The target is a DUF4426 domain-containing protein from Colwellia.

Target sequence: MKYITAIVFSFLSLNVIAEDGLVTQFVITKTIKISEESETRQIYNNAVLVNFNDVHSIDFKGQYTFKITTRTDDFKKVNLLINLKDISTGKPYYVGGHAMDLTVGDSASFELNHSNTNITYSVQLDTSYGKLP

Starting nanobody, numbered sequentially along the chain: QVQLQESGGGLVQPGGSLRLSCAASGTTISDRAMGWYRQAPGKERELVASILYLDFTNYAESVEGRFTISRDNVKNTLYLQMNSLKPEDTAMYYCRDKLSGSWGQGTQVTVSS

Co-folded model of the target and the binder:
Amino acid sequence: MKYITAIVFSFLSLNVIAEDGLVTQFVITKTIKISEESETRQIYNNAVLVNFNDVHSIDFKGQYTFKITTRTDDFKKVNLLINLKDISTGKPYYVGGHAMDLTVGDSASFELNHSNTNITYSVQLDTSYGKLP
Amino acid sequence: QVQLQESGGGLVQPGGSLRLSCAASGTTISDRAMGWYRQAPGKERELVASILYLDFTNYAESVEGRFTISRDNVKNTLYLQMNSLKPEDTAMYYCRDKLSGSWGQGTQVTVSS
């Protein structure tokens, strides 16, 4: 069988909705204070594509579990709830959560601290649209 | 108060390139979440590219591989390099400080054969 080159013309009839999802990109800086004069920083960058009006829990192996809850009526203004668990050690622990209202395309910055620890987590979060598979 | 001024728009043929600039004042843009947006006639404004802490980037699917966001922290200026331009890229392009929510006035890009 020979190779076939096809020229595809889009049809008039249509459909519908290309279903968009929410891309959440985040940069997490884990700062560990060793002494009054010494600290280390670990920086992690990743992104997830999730459905609107849903709850997603994503494990980034060896680093974090990221739980994102979205609510929206118009797919533009979104209430986001972010929960973070640190799984980088042999004993995972809950870091904290942060809720925010955003327009898709906005960014937010916030800190999460676990009580009575020398560790601070700074998060820069960015949102955009993405096509769901 | 953050002020953003875009420049570098114009008329270009398909397949051409343009580089947009956004001069910022009233804030230092290094390490801030910044973005380029565009609005085509009859459409809503959409995010094109973001640049985050340590210059991590994100792009709209329609421009990935063709556009590059960057910044010069000395000049306090954000850039959008646009290559392989298509008629569908025709829009008013806006710079934004995504943390304060401030917008520039926009610069027109027209891709026409």

All structures and outcomes here come from computed predictions, not from measurements.

## Round 1: L52V/L99A

The L52V/L99A variant is predicted to bind the target far worse than the starting nanobody. Originally, L52 in CDR2 rests against the target's strand residues Q25, V27, Q124 and D126, while L99 in CDR3 covers target S107 and A108. With both shortened, the binder cannot be placed reliably. Lost packing is a plausible cause, though either change could be responsible.

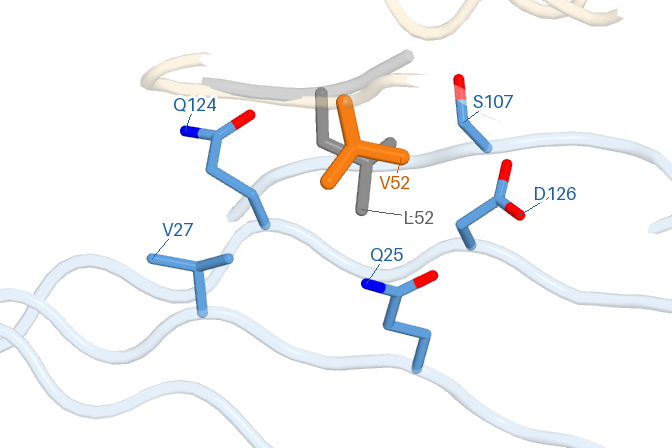
L52V near target Q25, V27, Q124 and D126, with the old side chain gray, the new one orange and target residues blue. Each close-up shows one of several predicted models, with close polar atoms joined by dashes; a bond that most other predictions lack is treated as absent in the text.

## Round 2: L52F

For the L52F variant, predicted binding deteriorates. Leucine's contacts with the target strands give way to an uncertain binding mode. Phenylalanine is also hydrophobic, so the difficulty may be the size and shape of its ring.

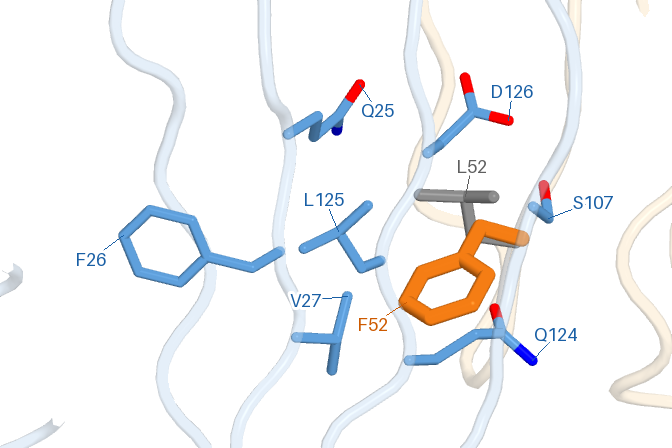
L52F overlaid on the parent's pose, near target Q25, V27, Q124 and D126.

## Round 3: N58R

The N58R variant's predicted affinity rises above that of the parent sequence. Asparagine at this CDR2 position only grazes the target, whereas arginine lies against target V23 and Q25 and hydrogen-bonds to S128. Its longer reach and polar tip probably suit these strands.

Elsewhere, binder K98 gains a backbone hydrogen bond to target S107 and packing against D126. Binder Y37 loses its hydrogen bond to target G105, and binder L99 its packing against S107 and A108. N58R is carried forward.

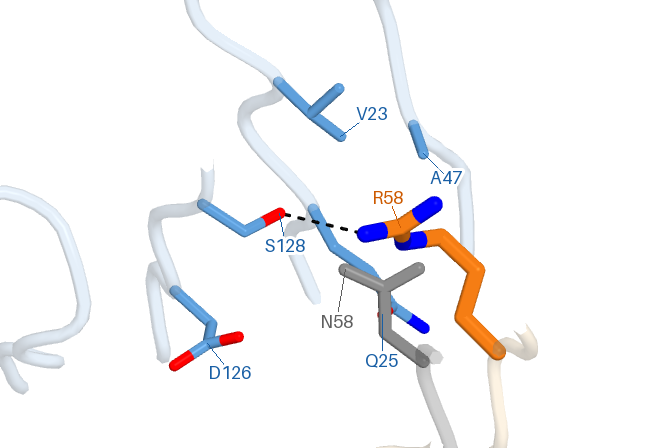
N58R beside target V23, Q25, D126 and S128.

## Round 4: D31H/L54M

The D31H/L54M variant is expected to bind about as well as the parent sequence. Position 31 in CDR1 bonds to target Q124 through its backbone, which histidine preserves, and methionine takes over leucine's CDR2 contact with target I43. Binder R58 lets go of target V23 and S128 with no evident net cost. Neither change is kept.

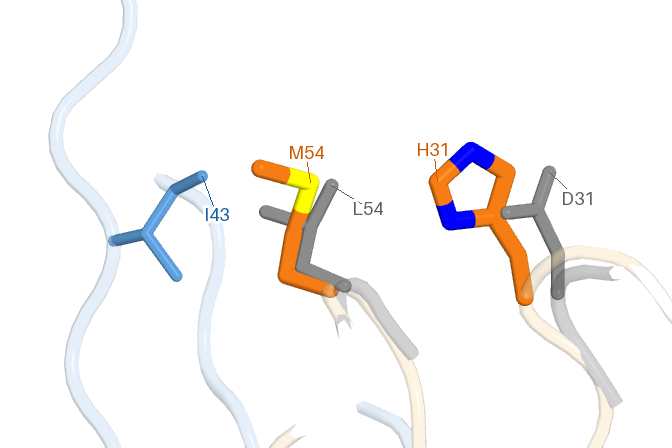
D31H/L54M, shown with target I43.

## Round 5: T57L

For the T57L variant, modelled binding deteriorates sharply. T57 in CDR2 only brushes target Q25, yet the variant has no dependable placement. That slight contact does not explain the loss; threonine may instead support the local shape of CDR2.

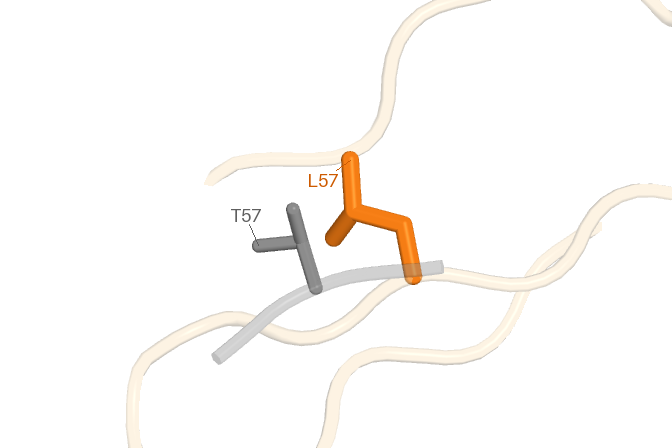
T57L, with no target residue near enough to draw.

## Round 6: Y53I/L99Q

The Y53I/L99Q variant's computed affinity exceeds that of the parent sequence. In CDR2, isoleucine retains tyrosine's contact with target V27 and its backbone hydrogen bond to Q124, and adds packing against Q124. In CDR3, glutamine trades leucine's backbone hydrogen bond to target S107 for packing there, plus hydrogen bonds to S109 and Q124.

These gains appear to outweigh the loss of binder R58's contacts with target V23 and S128, and of binder K98's bond to S107. Their separate contributions are unknown, and both changes are kept.

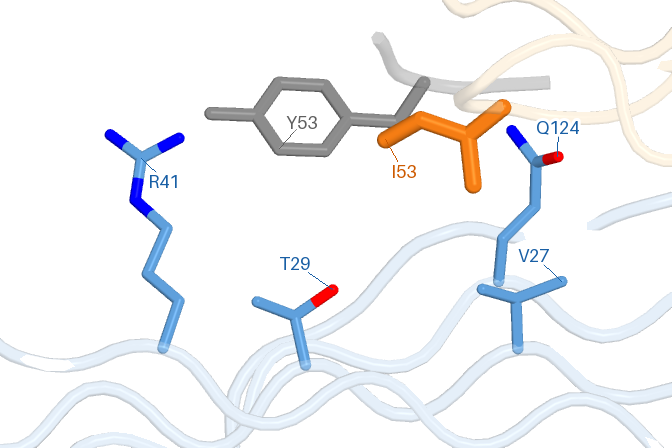
Y53I beside target V27, T29, R41 and Q124.

## Round 7: L52T/F56L

The L52T/F56L variant is predicted to bind far worse, and no clear complex emerges. In the parent sequence, CDR2's F56 lies against target V27, I43 and N45, sharing V27 with binder L52. Shrinking both side chains, and making one polar, probably undermines this hydrophobic cluster.

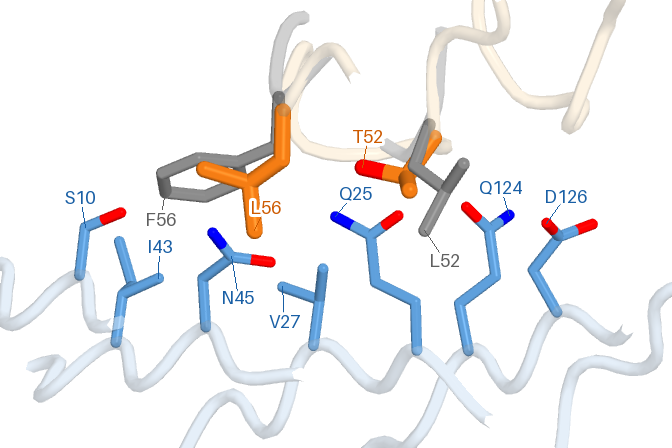
L52T/F56L overlaid on the parent's pose, near target Q25, V27, I43 and N45.

## Round 8: L52Q/L54F

For the L52Q/L54F variant, predicted binding falls steeply, and the binder's position becomes uncertain. Glutamine puts an amide where leucine meets target V27, while phenylalanine adds bulk at the contact with target I43. Either could disturb the fit.

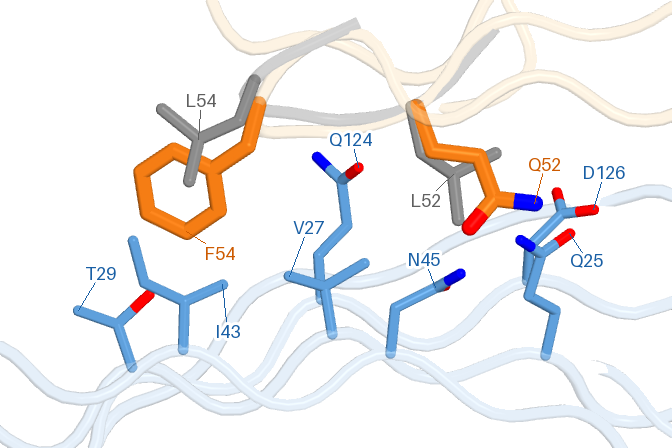
L52Q/L54F overlaid on the parent's pose, near target V27, I43, Q124 and D126.

## Round 9: L52K

The L52K variant's expected affinity sinks far below that of the parent sequence. Lysine could in principle pair with target D126, but no reliable arrangement is found. Leucine's site seems to need compact nonpolar packing, even though three of its four target partners are polar.

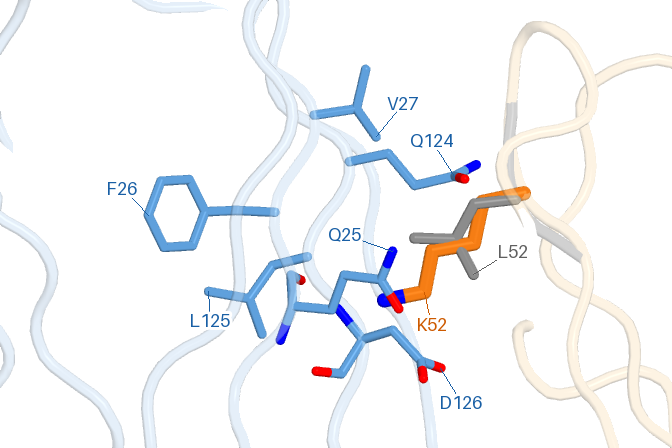
L52K overlaid on the parent's pose, near target Q25, V27, Q124 and D126.

## Round 10: F56T

The F56T variant binds far worse in the prediction, with no well-defined complex. Threonine is probably too small to span target V27, I43 and N45 as the ring does. This single change shows that position 56 is sensitive even with binder L52 intact.

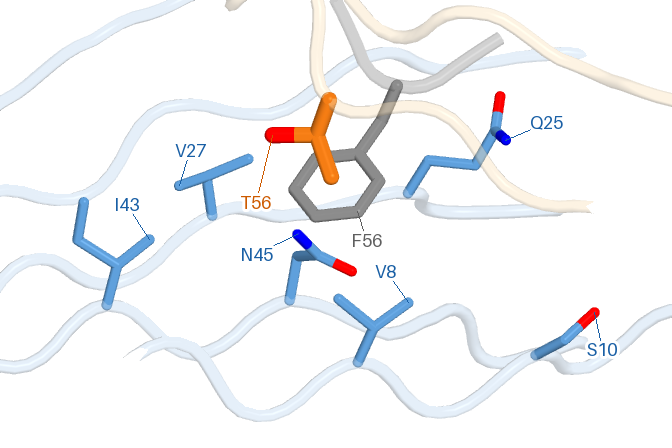
F56T beside target V8, S10, V27, I43 and N45.

## Round 11: R96K/Q99V

For the R96K/Q99V variant, predicted binding improves. Lysine preserves arginine's links from CDR3 to a target loop: a hydrogen bond to the G105 backbone and a salt bridge with D106. Valine gives up glutamine's hydrogen bonds to target S109 and Q124 and only skims S107.

The new contacts appear elsewhere. Binder K98 gains packing against target D106 and a hydrogen bond to the T127 backbone, and binder R58 regains its bond to target S128. The pair may let other residues settle better, although neither change can be credited alone. Both join the parent sequence.

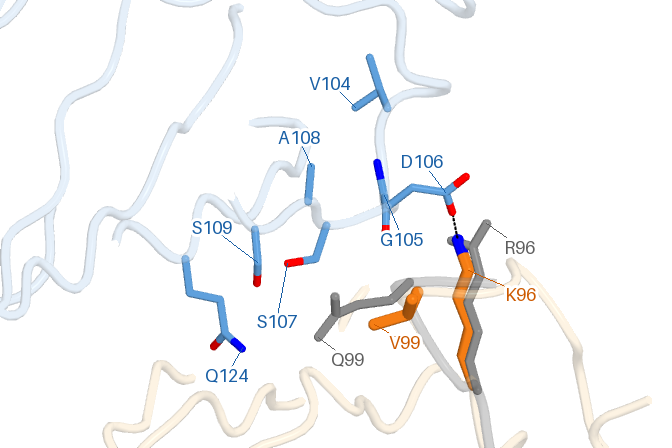
R96K/Q99V beside target G105, D106, S107, S109 and Q124.

## Round 12: L52M/G101Y

The L52M/G101Y variant's modelled affinity drops far below that of the parent sequence. Methionine keeps all of leucine's partners and adds target L125. In CDR3, tyrosine leans on target D106, which glycine hardly reaches, while binder K98 loses its bond to target T127. The contacts explain so large a decline poorly, and show that touching more of the target need not help.

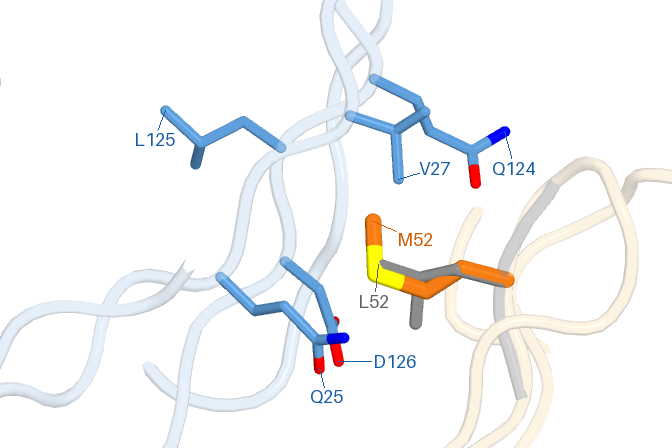
L52M beside target Q25, V27, Q124, L125 and D126.

## Round 13: I53L/F56Y

The I53L/F56Y variant is expected to bind much worse. Leucine retains the backbone hydrogen bond to target Q124 and the contact with V27, but loses isoleucine's packing against Q124. Tyrosine still covers target V27, I43 and N45, but misses V8 and S10, which phenylalanine now reaches in the parent sequence. Binder R58 also loses its bond to target S128. The fit seems exact enough that even this conservative pair upsets it.

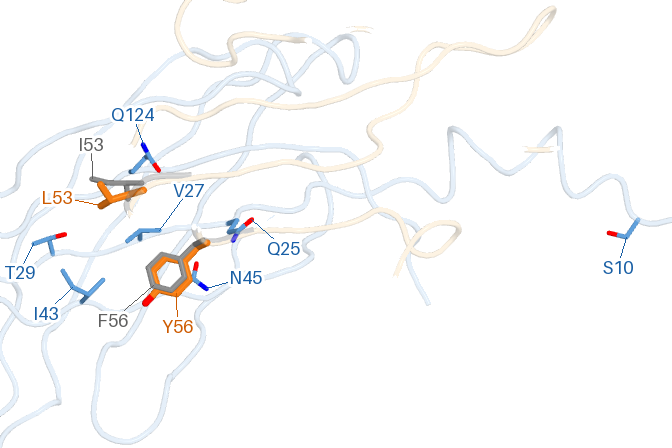
I53L/F56Y beside target S10, V27, I43, N45 and Q124.

## Round 14: R58K

For the R58K variant, computed binding deteriorates greatly. Arginine rests on target Q25 and hydrogen-bonds to S128, whereas lysine makes only glancing contact with these and with L14 and V23. Binder K98's bond to target T127 also disappears. Since the charge is unchanged, arginine's reach and flat guanidinium group are probably what matter.

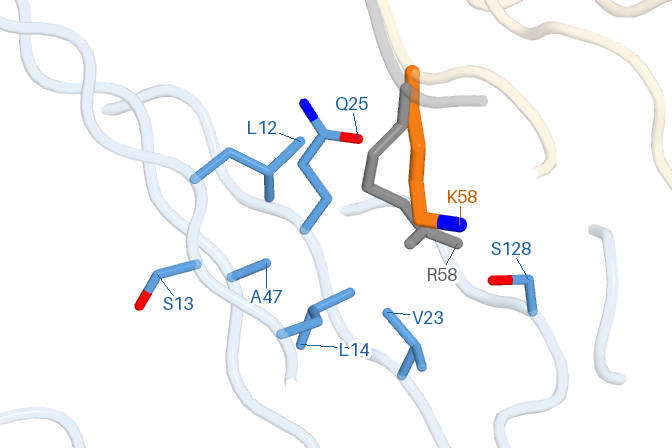
R58K beside target L14, V23, Q25 and S128.

## Round 15: F56E/G101W

The F56E/G101W variant's predicted affinity falls far below that of the parent sequence, and its placement is unreliable. Glutamate brings a charge to phenylalanine's largely nonpolar site around target V8, V27 and I43, while tryptophan adds bulk near target D106. The earlier F56T result suggests that removing the ring could be enough, but tryptophan may contribute.

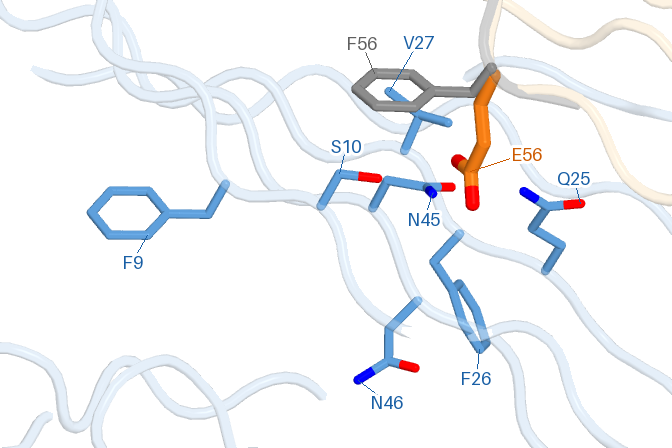
F56E overlaid on the parent's pose, near target S10, Q25, V27 and N45.

## Round 16: K96T

The K96T variant is predicted to bind worse. Threonine makes no lasting target contact, forfeiting lysine's salt bridge with target D106 and hydrogen bond to G105. Binder R58's bond to target S128 goes too. Both arginine and lysine reach this loop, so a long, positive side chain appears to suit it.

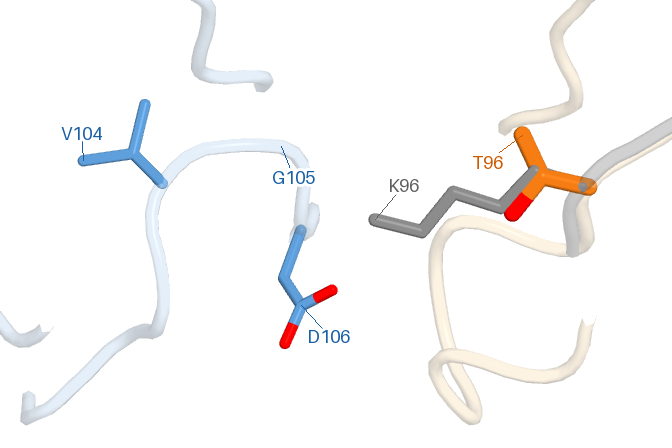
K96T beside target V104, G105 and D106.

## Round 17: I53K/L54P

For the I53K/L54P variant, expected binding deteriorates severely, leaving no trustworthy complex. Lysine introduces a charge where isoleucine meets target V27 and Q124. Proline replaces the leucine that contacts target I43 and may distort the neighbouring backbone, which bonds to Q124. The two effects cannot be separated here.

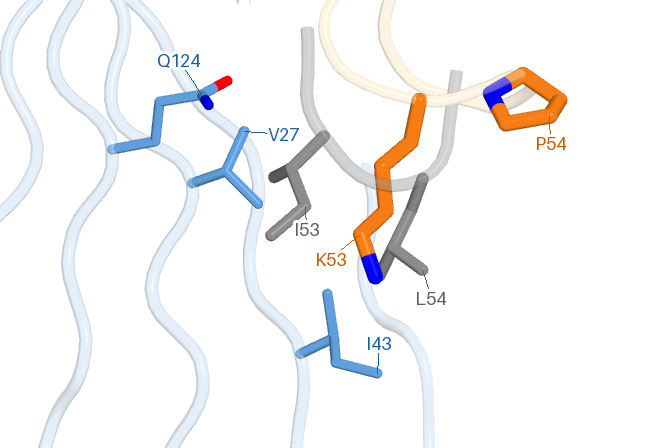
I53K/L54P overlaid on the parent's pose, near target V27, I43 and Q124.

## What the predictions favor

The best design comes from round 11 and carries Y53I/N58R/R96K/L99V. It is predicted to bind far better than the starting nanobody, with a confidently modelled interface.

Final sequence: QVQLQESGGGLVQPGGSLRLSCAASGTTISDRAMGWYRQAPGKERELVASILILDFTRYAESVEGRFTISRDNVKNTLYLQMNSLKPEDTAMYYCKDKVSGSWGQGTQVTVSS

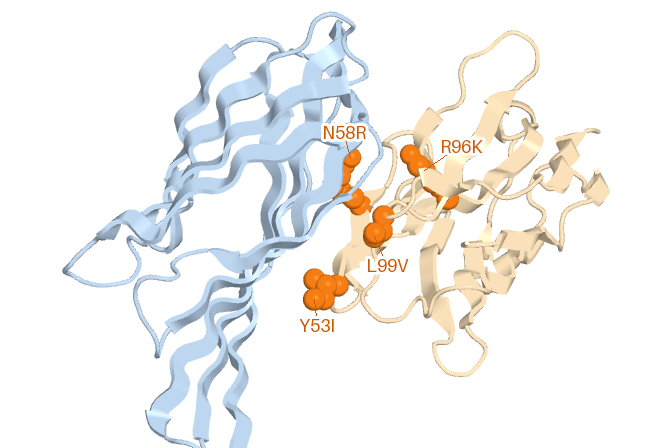
The final complex, with the target pale blue, the binder pale orange and side chains that differ from the start as orange spheres.

The predictions favor a closely fitted, largely hydrophobic CDR2 against the target's strands. Binder L52, I53 and F56 converge on target V27, and binder L54 covers target I43. Leucine is preferred at 52 and phenylalanine at 56, since every variant altering either fares worse. Arginine at 58 extends the interface to target Q25 and S128, and the backbones of binder residues 31 and 53 hydrogen-bond to target Q124.

In CDR3, the predictions favor long, positive side chains facing the target's aspartates. Binder K96 pairs with target D106. Binder K98, never varied, pairs with target D126 and bonds to the backbones of G105, S107 and T127. Position 99 can make do with little direct contact.

The predictions argue against aromatic, polar or charged residues at binder position 52, removing the ring at 56, leucine at 57, lysine at 58 and a short neutral residue at 96. Lysine at 53, proline at 54 and large aromatics at 101 also warrant caution, though each appears only alongside another change.